Q: What chemical problem does this binding site pose to an antibody?

A: It is a mixed surface. The target is a DUF4254 domain-containing protein from Streptomycetaceae, and the site lies mostly on helices, where leucines sit among acidic side chains, with an arginine, a histidine and some small polar residues nearby. Leucines favor greasy partners, while acids favor positive charge or hydrogen bonds, so a side chain that suits one spot may be wrong a few atoms away. Everything discussed here, structures and outcomes alike, comes from a computer model's judgment of the interface, not from a laboratory measurement. Whether any of these antibodies really binds is unknown.

Q: Here are the sequences. HC is the heavy-chain variable domain and LC the light; numbering runs sequentially along each chain as shown.
Target: MGRVTDIDAPEARVARLLQELLGLRWPARLNSAERAGVDLVMLDSDIAGCVTSWLSHGGSLDAWRLGILDRKLSELERVLPELGEADQPRRWRLWHEMALLITDTGSRPAT
Starting antibody: VH: EVKLLESGPGLVAPSESLSITCTISGFSLTDYPVSWIRQPPGKGLEWLGVIWADGNTNFNSLFKSRLSITRDNSKSQVFLEMDSLQTDDTAMYYCAKGRRQGGMDYWGQGTSVTVSS VL: EIVMTQSPKFMSTSIGDRVNITCKATQNVFLKVTWYQQKPGQSPQALIFLASQRHTGVPARFTGSGSGTDFTLTINNVKSEDLADYFCLQYNKNPLTFGSGTKLEIK

Co-folded model of the target and the binder:
Amino acid sequence: MGRVTDIDAPEARVARLLQELLGLRWPARLNSAERAGVDLVMLDSDIAGCVTSWLSHGGSLDAWRLGILDRKLSELERVLPELGEADQPRRWRLWHEMALLITDTGSRPAT
Amino acid sequence: EVKLLESGPGLVAPSESLSITCTISGFSLTDYPVSWIRQPPGKGLEWLGVIWADGNTNFNSLFKSRLSITRDNSKSQVFLEMDSLQTDDTAMYYCAKGRRQGGMDYWGQGTSVTVSS
Amino acid sequence: EIVMTQSPKFMSTSIGDRVNITCKATQNVFLKVTWYQQKPGQSPQALIFLASQRHTGVPARFTGSGSGTDFTLTINNVKSEDLADYFCLQYNKNPLTFGSGTKLEIK
């Protein structure tokens, strides 16, 4: 259980989910994996770029990266039902929740 | 502060059309979707349709042939048109602000519509 | 269409109790569930979005959990002002669909 204040604020939750994901080992089999027509290495790296950018800018994302993340969210939703146990489905559920939190908040950039 | 307010005719004769205006403040129609929902007396909620931030619409297929949703961004207004009303269209009608993913977060107070001869 | 089967339909409880309300979806909706409270004579108010995220101003005694097809709203330490109807909504696929509702009464 975290601190009482801001425990479930979107930035804090995304940061916790990212911390959990970074603690997972990358399975080498994913290096050449494709599911539902999606390259999993590219999916992982593209989402990571958007998530880390959003966190480093205090919960805001430029329109271009938000567009990328929307597309990656659609790709994730095609990929998730196709994952087997060896594909580390927890990693992809973590990315999915983070992408949903970021795209759903409608955060504005700080002036 | 986000606010939505529905304004409708109250009483409509069978086979006639319904027009309801949703006036919004505290957000831009070009940033967030607006949905229409109704609640017949003593019954559950029924989603009618949505107008997205980009102006595209989706409708519940049960009503699609009878519904139109349009907007005027400069007046911060969304419009619901429904044709060929019958007595079972009697309900409280709501507009609601969506989150970017489409779940509704703020609702208007609703406007009562009774279809009666 | 995705059917949201909500239970119980009716619950009578005491102040201080813990209440669980469930929704089951006929198809995967991921985390795309919102919970609403509708007090008598009022419009719905959002409690929880994305299955577990509390909406602004919602007391911490309201919690949401679940993913995929099974979702739960938990009300801890029920208070007299919690007298209301409660609904889930899935927003993964059109048409958006609500649970049939749970009427919560306070003894």
Trial 1 makes one substitution in CDR-L2, LC L50F. How does it fare?

A: It is predicted to be highly damaging, so the starting design remains the best design so far. LC Leu50 packs against target Leu100, Leu101 and Asp104. With phenylalanine, the model finds no placement it can trust, so there are no new contacts to compare. A plausible reason is size: the larger aromatic ring may not fit where leucine does.

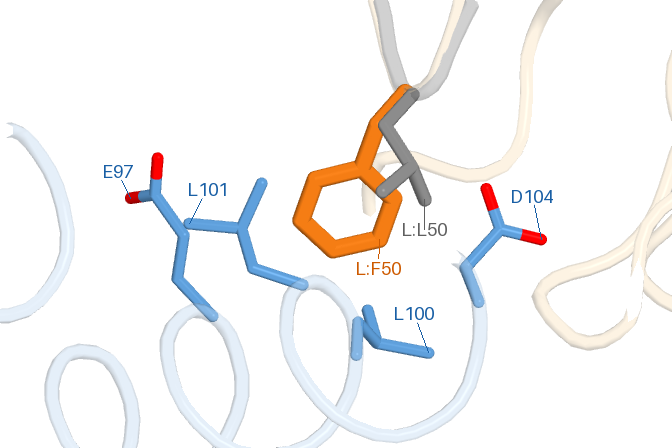
LC L50F laid onto the earlier design's pose, near target Glu97, Leu100, Leu101 and Asp104; the old side chain is gray, the new one orange and the target's residues blue. Dashes in these pictures mark polar contacts in a single prediction; some don't hold up in repeat predictions, and the text doesn't count them.

Q: Trial 2 moves to CDR-L1 with LC L31Y. What happens?

A: This variant scores far below the best design so far, which is kept. LC Leu31 rests on target Glu97 and Leu100. The tyrosine variant has no dependable modelled pose, so its own contacts can't be read. Tyrosine is bulkier and carries a polar hydroxyl, and either property could be unwelcome beside Leu100.

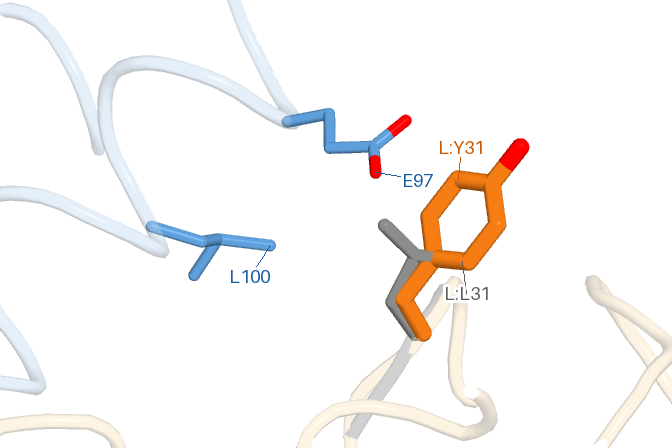
LC L31Y laid onto the earlier design's pose, with target Glu97 and Leu100.

Q: Trial 3 combines HC R99L, in CDR-H3, with LC F30K, in CDR-L1. What is the result?

A: Together they are predicted to be severely damaging, and the starting design stays in place. HC Arg99 forms a salt bridge with target Asp104, while LC Phe30 packs on target Glu77, Leu80 and His96. The model cannot place the double variant reliably. Leucine cannot replace arginine's charge, and lysine gives up phenylalanine's aromatic surface, but the pair does not show how much each change matters.

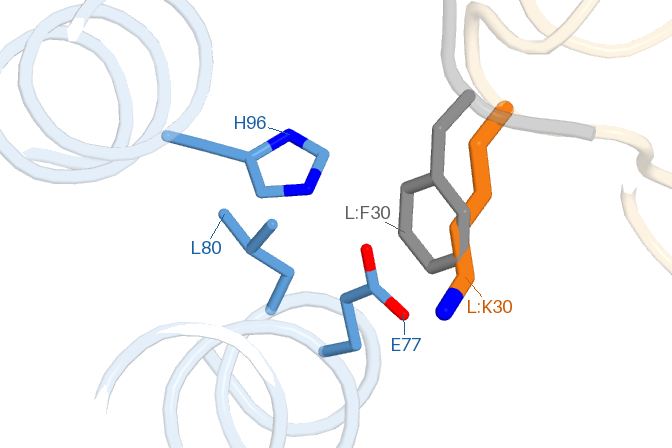
LC F30K laid onto the earlier design's pose, with target Glu77, Leu80 and His96.

Q: Trial 4 tests HC R99N by itself. Does the model accept it?

A: No, it predicts a large loss, and the starting design is retained. Arginine at this CDR-H3 position packs on target Asp104 and pairs with its charge. Asparagine is polar but neutral, so it cannot make that salt bridge, which probably contributes to the loss. Again, no trustworthy pose emerges.

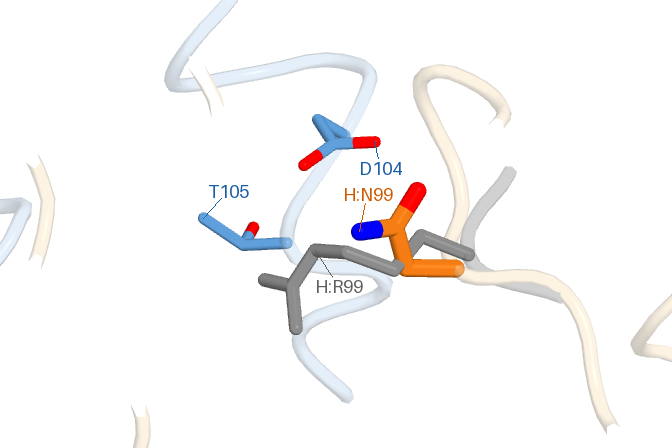
HC R99N laid onto the earlier design's pose, with target Asp104 and Thr105.

Q: Trial 5 pairs HC Q101K, in CDR-H3, with LC K32R, in CDR-L1. How does the pair score?

A: It scores above the starting design and becomes the best design so far. HC Gln101 hydrogen-bonds to target Thr103, and its backbone does the same with Asp104. Lysine trades these for a salt bridge with target Asp70 and packing on Thr103 and Asp104. LC Arg32 keeps lysine's salt bridge with target Glu77 and adds packing on Leu100. Elsewhere, HC Arg99 gains a hydrogen bond to Thr105, and HC Arg100 gains a backbone-to-backbone one with Asp104. Positive charge suits this acidic surface, though the two contributions cannot be separated.

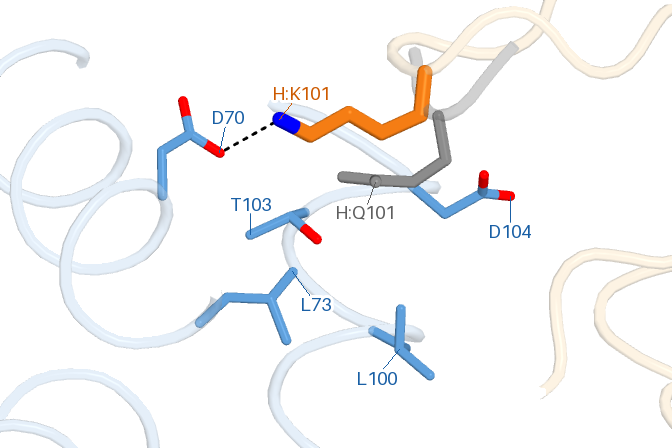
HC Q101K with target Asp70, Leu73, Leu100, Thr103 and Asp104.

Q: Trial 6 puts HC R99N onto this new background. What does the model say?

A: The substitution is predicted to be strongly damaging here too, so the design from trial 5 carries on. Arginine now has its salt bridge and packing with target Asp104 plus the hydrogen bond to Thr105. In the variant the antibody sits differently, and Asn99 comes only marginally near target Glu77. Loss of the positive charge remains a reasonable explanation.

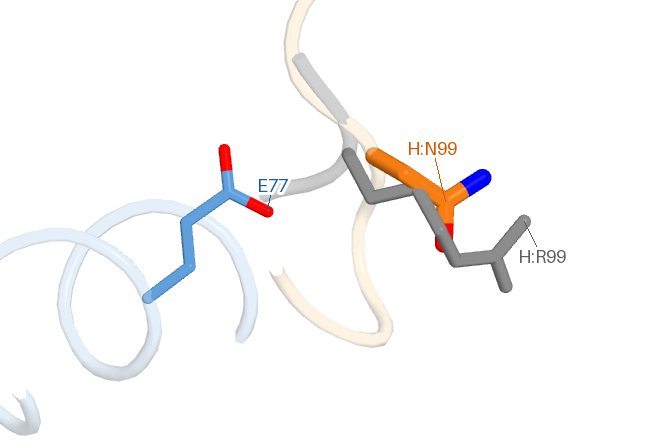
HC R99N with the old binder laid onto the new pose, near target Glu77.

Q: Trial 7 is LC H55A, in CDR-L2. What does it do?

A: It is predicted to be advantageous and becomes the best design so far. Yet neither histidine nor alanine holds a steady contact with the target. The differences lie elsewhere: LC Ser52 gains a hydrogen bond to target Arg13 and LC Tyr91 packs on Asp104, while HC Arg99 loses its packing and salt bridge with Asp104. Any benefit would therefore be indirect, and the contacts do not establish its cause.

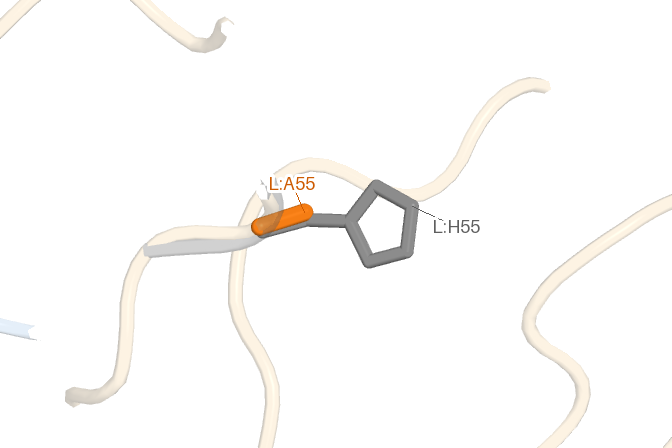
LC H55A, with no target residue close enough to be drawn.

Q: Trial 8 swaps arginine for lysine twice, with HC R100K in CDR-H3 and LC R54K in CDR-L2. Is like-for-like charge enough?

A: Apparently not: the pair scores far below the best design so far, which is unchanged. HC Arg100 packs on target Leu66, forms a salt bridge with Asp70 and hydrogen-bonds to the backbone of Thr103. Lysine loses all three, keeping the backbone-to-backbone bond with Asp104 and packing on Asp104 and Gly106. LC Arg54 packs on and pairs with target Asp8, whereas Lys54 has only slight contact there. The pose shifts, and LC Arg32 and Ser52 lose contacts as well. Arginine's larger, flatter charged group may serve better than lysine's, but the pair cannot say at which position.

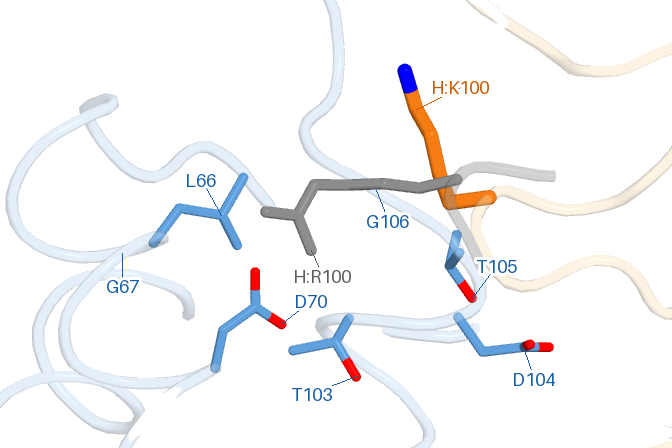
HC R100K with target Leu66, Gly67, Asp70, Thr103, Asp104, Thr105 and Gly106.

Q: Trial 9 shortens a CDR-L2 side chain with LC Q53N. What follows?

A: The model predicts a clear loss, so the design from trial 7 stays. That is puzzling on contacts alone. LC Gln53 only grazes target Asp8, Pro10, Arg13 and Leu101, while Asn53 packs on and hydrogen-bonds to Arg13. In the shifted pose HC Arg99 even regains its packing and salt bridge with Asp104, and the backbone of HC Lys101 hydrogen-bonds to Asp104. The listed contacts do not explain the lower score.

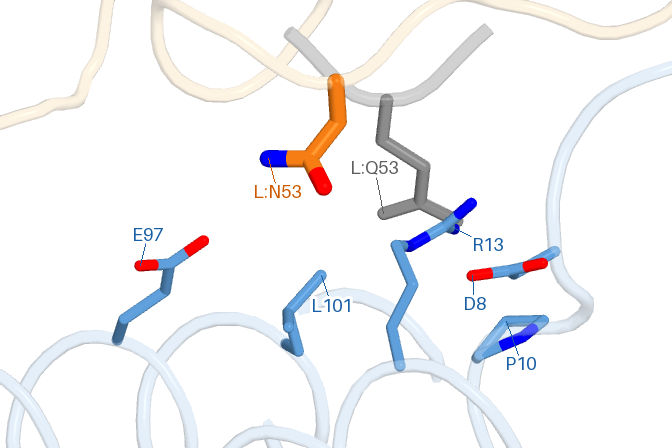
LC Q53N with target Asp8, Pro10, Arg13, Glu97 and Leu101.

Q: Trial 10 joins LC R32T, in CDR-L1, to LC S52E, in CDR-L2. How is it judged?

A: As heavily damaging, leaving the best design so far as it was. LC Arg32 pairs with target Glu77 and packs on Leu100; LC Ser52 hydrogen-bonds to target Arg13. The double variant gets no pose worth reading. Threonine cannot supply the charge that meets Glu77, a likely cost. Glutamate could in principle attract Arg13, but this trial does not isolate its effect.

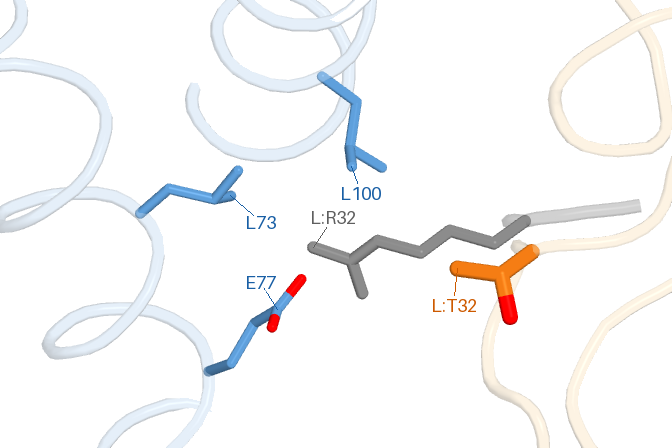
LC R32T laid onto the earlier design's pose, with target Leu73, Glu77 and Leu100.

Q: Trial 11 tries HC R99T in CDR-H3. Does threonine work?

A: It is predicted to cause a large loss, and the design from trial 7 is kept. In that design HC Arg99 hydrogen-bonds to target Thr105. Threonine can also hydrogen-bond, but in the altered pose it makes only fleeting contact with target Glu77. It is shorter and uncharged, which may be why it cannot stand in for arginine.

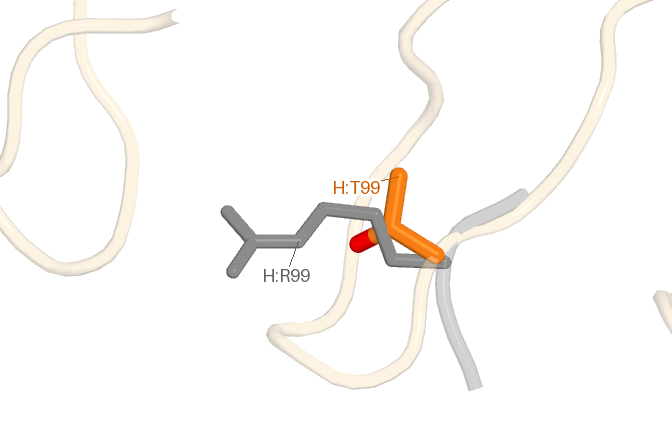
HC R99T with the old binder laid onto the new pose; no target residue is close enough to be drawn.

Q: Trial 12 turns to CDR-H1 with HC Y32L. What changes?

A: Very little: the substitution is predicted to be tolerated, scoring level with the best design so far, which is not replaced. HC Tyr32 has only marginal contact with target Thr105 and Ser107, and Leu32 has no steady contact. With so little at stake, a neutral result is unsurprising.

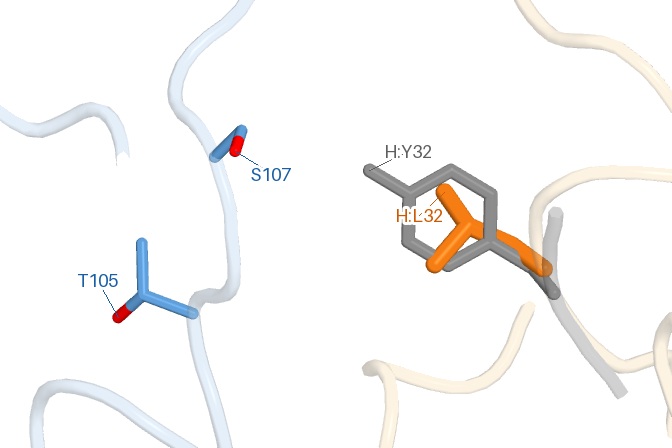
HC Y32L with target Thr105 and Ser107.

Q: Trial 13 combines LC R32Y, in CDR-L1, with LC Y91K, in CDR-L3. Where does it land?

A: It scores below the best design so far, a plain loss, and is not carried forward. LC Arg32 has its salt bridge with target Glu77 and packing on Leu100; LC Tyr91 packs on and hydrogen-bonds to Asp104. In a different pose, Tyr32 packs on target Arg93 and His96 and hydrogen-bonds to His96, while Lys91 takes up a salt bridge with Glu77. So the acid still has a positive partner, but the contacts with Leu100 and Asp104 go. Their loss may matter, though the two substitutions cannot be told apart.

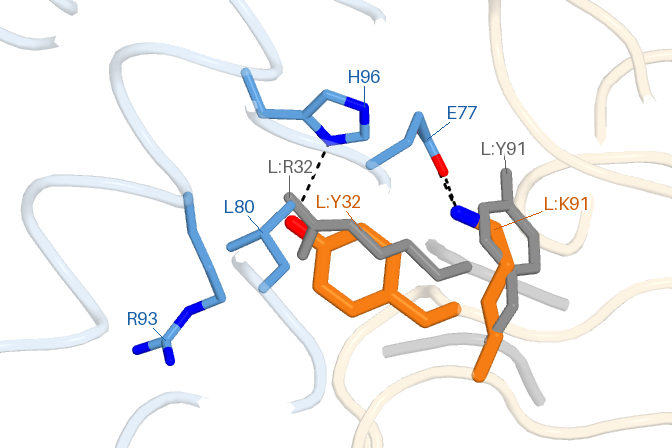
LC R32Y and Y91K with the old binder laid onto the new pose, near target Glu77, Leu80, Arg93 and His96.

Q: Trial 14 removes a negative charge in CDR-H2 with HC D54N. Does that matter?

A: Hardly, according to the model: it is predicted to be neutral, and the design from trial 7 remains. Neither Asp54 nor Asn54 has a steady contact with the target, which fits the absence of a noticeable effect.

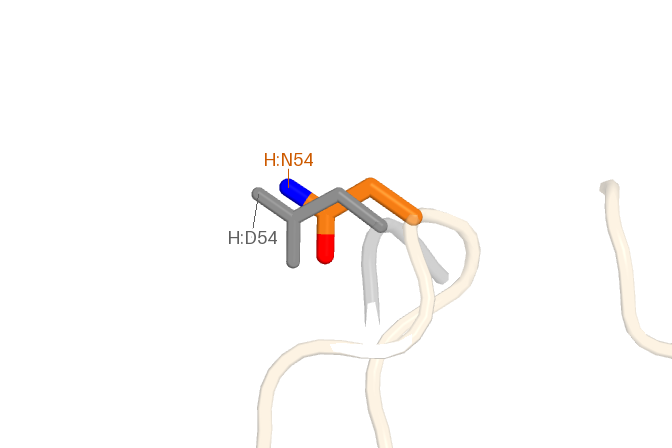
HC D54N, with no target residue close enough to be drawn.

Q: Trial 15 makes two light-chain substitutions, L31N in CDR-L1 and S52T in CDR-L2. What is the verdict?

A: The pair is predicted to be severely damaging, so the best design so far stands. LC Leu31 packs on target Glu97 and Leu100, and LC Ser52 hydrogen-bonds to Arg13. In the changed pose, neither Asn31 nor Thr52 keeps a steady contact. Polar asparagine is a poor match for Leu100, a plausible part of the loss, but the effect of S52T is not isolated.

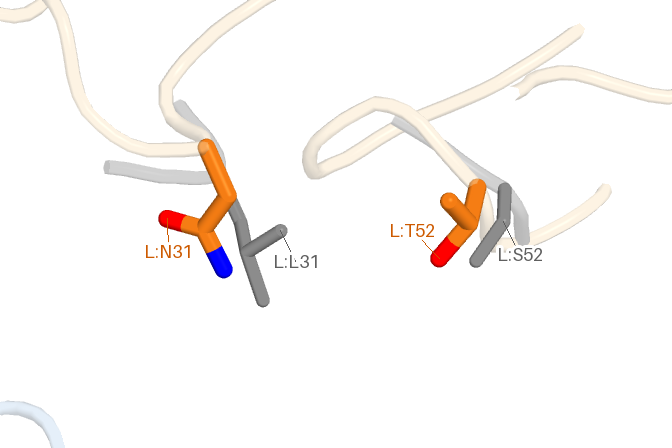
LC L31N and S52T with the old binder laid onto the new pose; no target residue is close enough to be drawn.

Q: Trial 16 applies HC R99N to the design from trial 7. How does it score?

A: Far below that design, which is retained. Arginine's hydrogen bond to target Thr105 disappears, and in a different pose Asn99 merely skirts Glu77. Asparagine's missing charge again offers a consistent explanation, although no salt bridge from Arg99 is modelled in this parent.

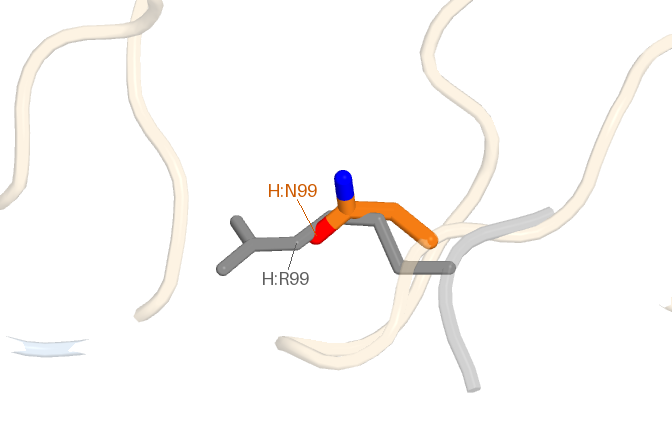
HC R99N with the old binder laid onto the new pose; no target residue is close enough to be drawn.

Q: Which design is the overall best?

A: The one from trial 7, carrying HC Q101K, LC K32R and LC H55A. It is predicted to be far better than the starting antibody.
Best design: VH: EVKLLESGPGLVAPSESLSITCTISGFSLTDYPVSWIRQPPGKGLEWLGVIWADGNTNFNSLFKSRLSITRDNSKSQVFLEMDSLQTDDTAMYYCAKGRRKGGMDYWGQGTSVTVSS VL: EIVMTQSPKFMSTSIGDRVNITCKATQNVFLRVTWYQQKPGQSPQALIFLASQRATGVPARFTGSGSGTDFTLTINNVKSEDLADYFCLQYNKNPLTFGSGTKLEIK

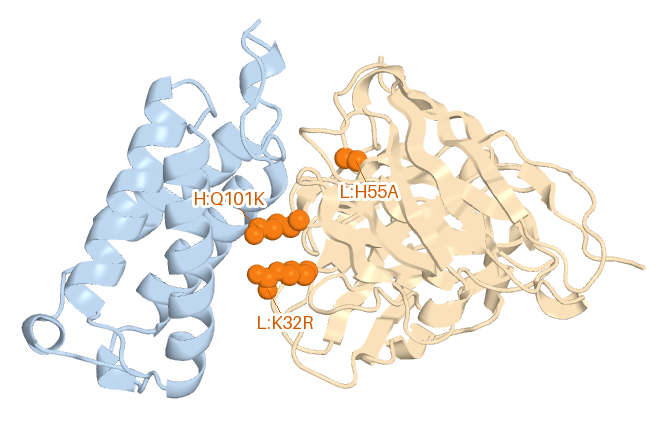
The whole final complex, with the target pale blue, the binder pale orange and the side chains that differ from the start shown as orange spheres.

Q: What, then, does this target want from a binder?

A: The predictions favor positive charge from CDR-H3 against the acidic patch. Arginine at HC 99 is the best-supported choice: asparagine and threonine each fail alone, and leucine fails within a pair. Arginine at HC 100 and lysine at HC 101 both meet target Asp70 in the final model, though the evidence for each comes from paired substitutions.

On the light chain, the predictions favor leucine at 50 and 31, facing the target's leucines. Phenylalanine at 50 and tyrosine at 31 each score far worse alone, so extra aromatic bulk is best avoided there. Phenylalanine at 30, arginine at 32 and 54, serine at 52 and tyrosine at 91 all have sensible contacts, but their replacements were tested only in pairs, so their individual importance is less certain. Glutamine at 53 is favored over asparagine for reasons the contacts do not reveal, and alanine at 55 over histidine, perhaps indirectly.

HC 32 and HC 54 look more forgiving, at least to the single substitution tried at each. The broader lesson is to match charge to the acids and compact greasy side chains to the leucines, and to remember that a new contact does not guarantee a better predicted interface.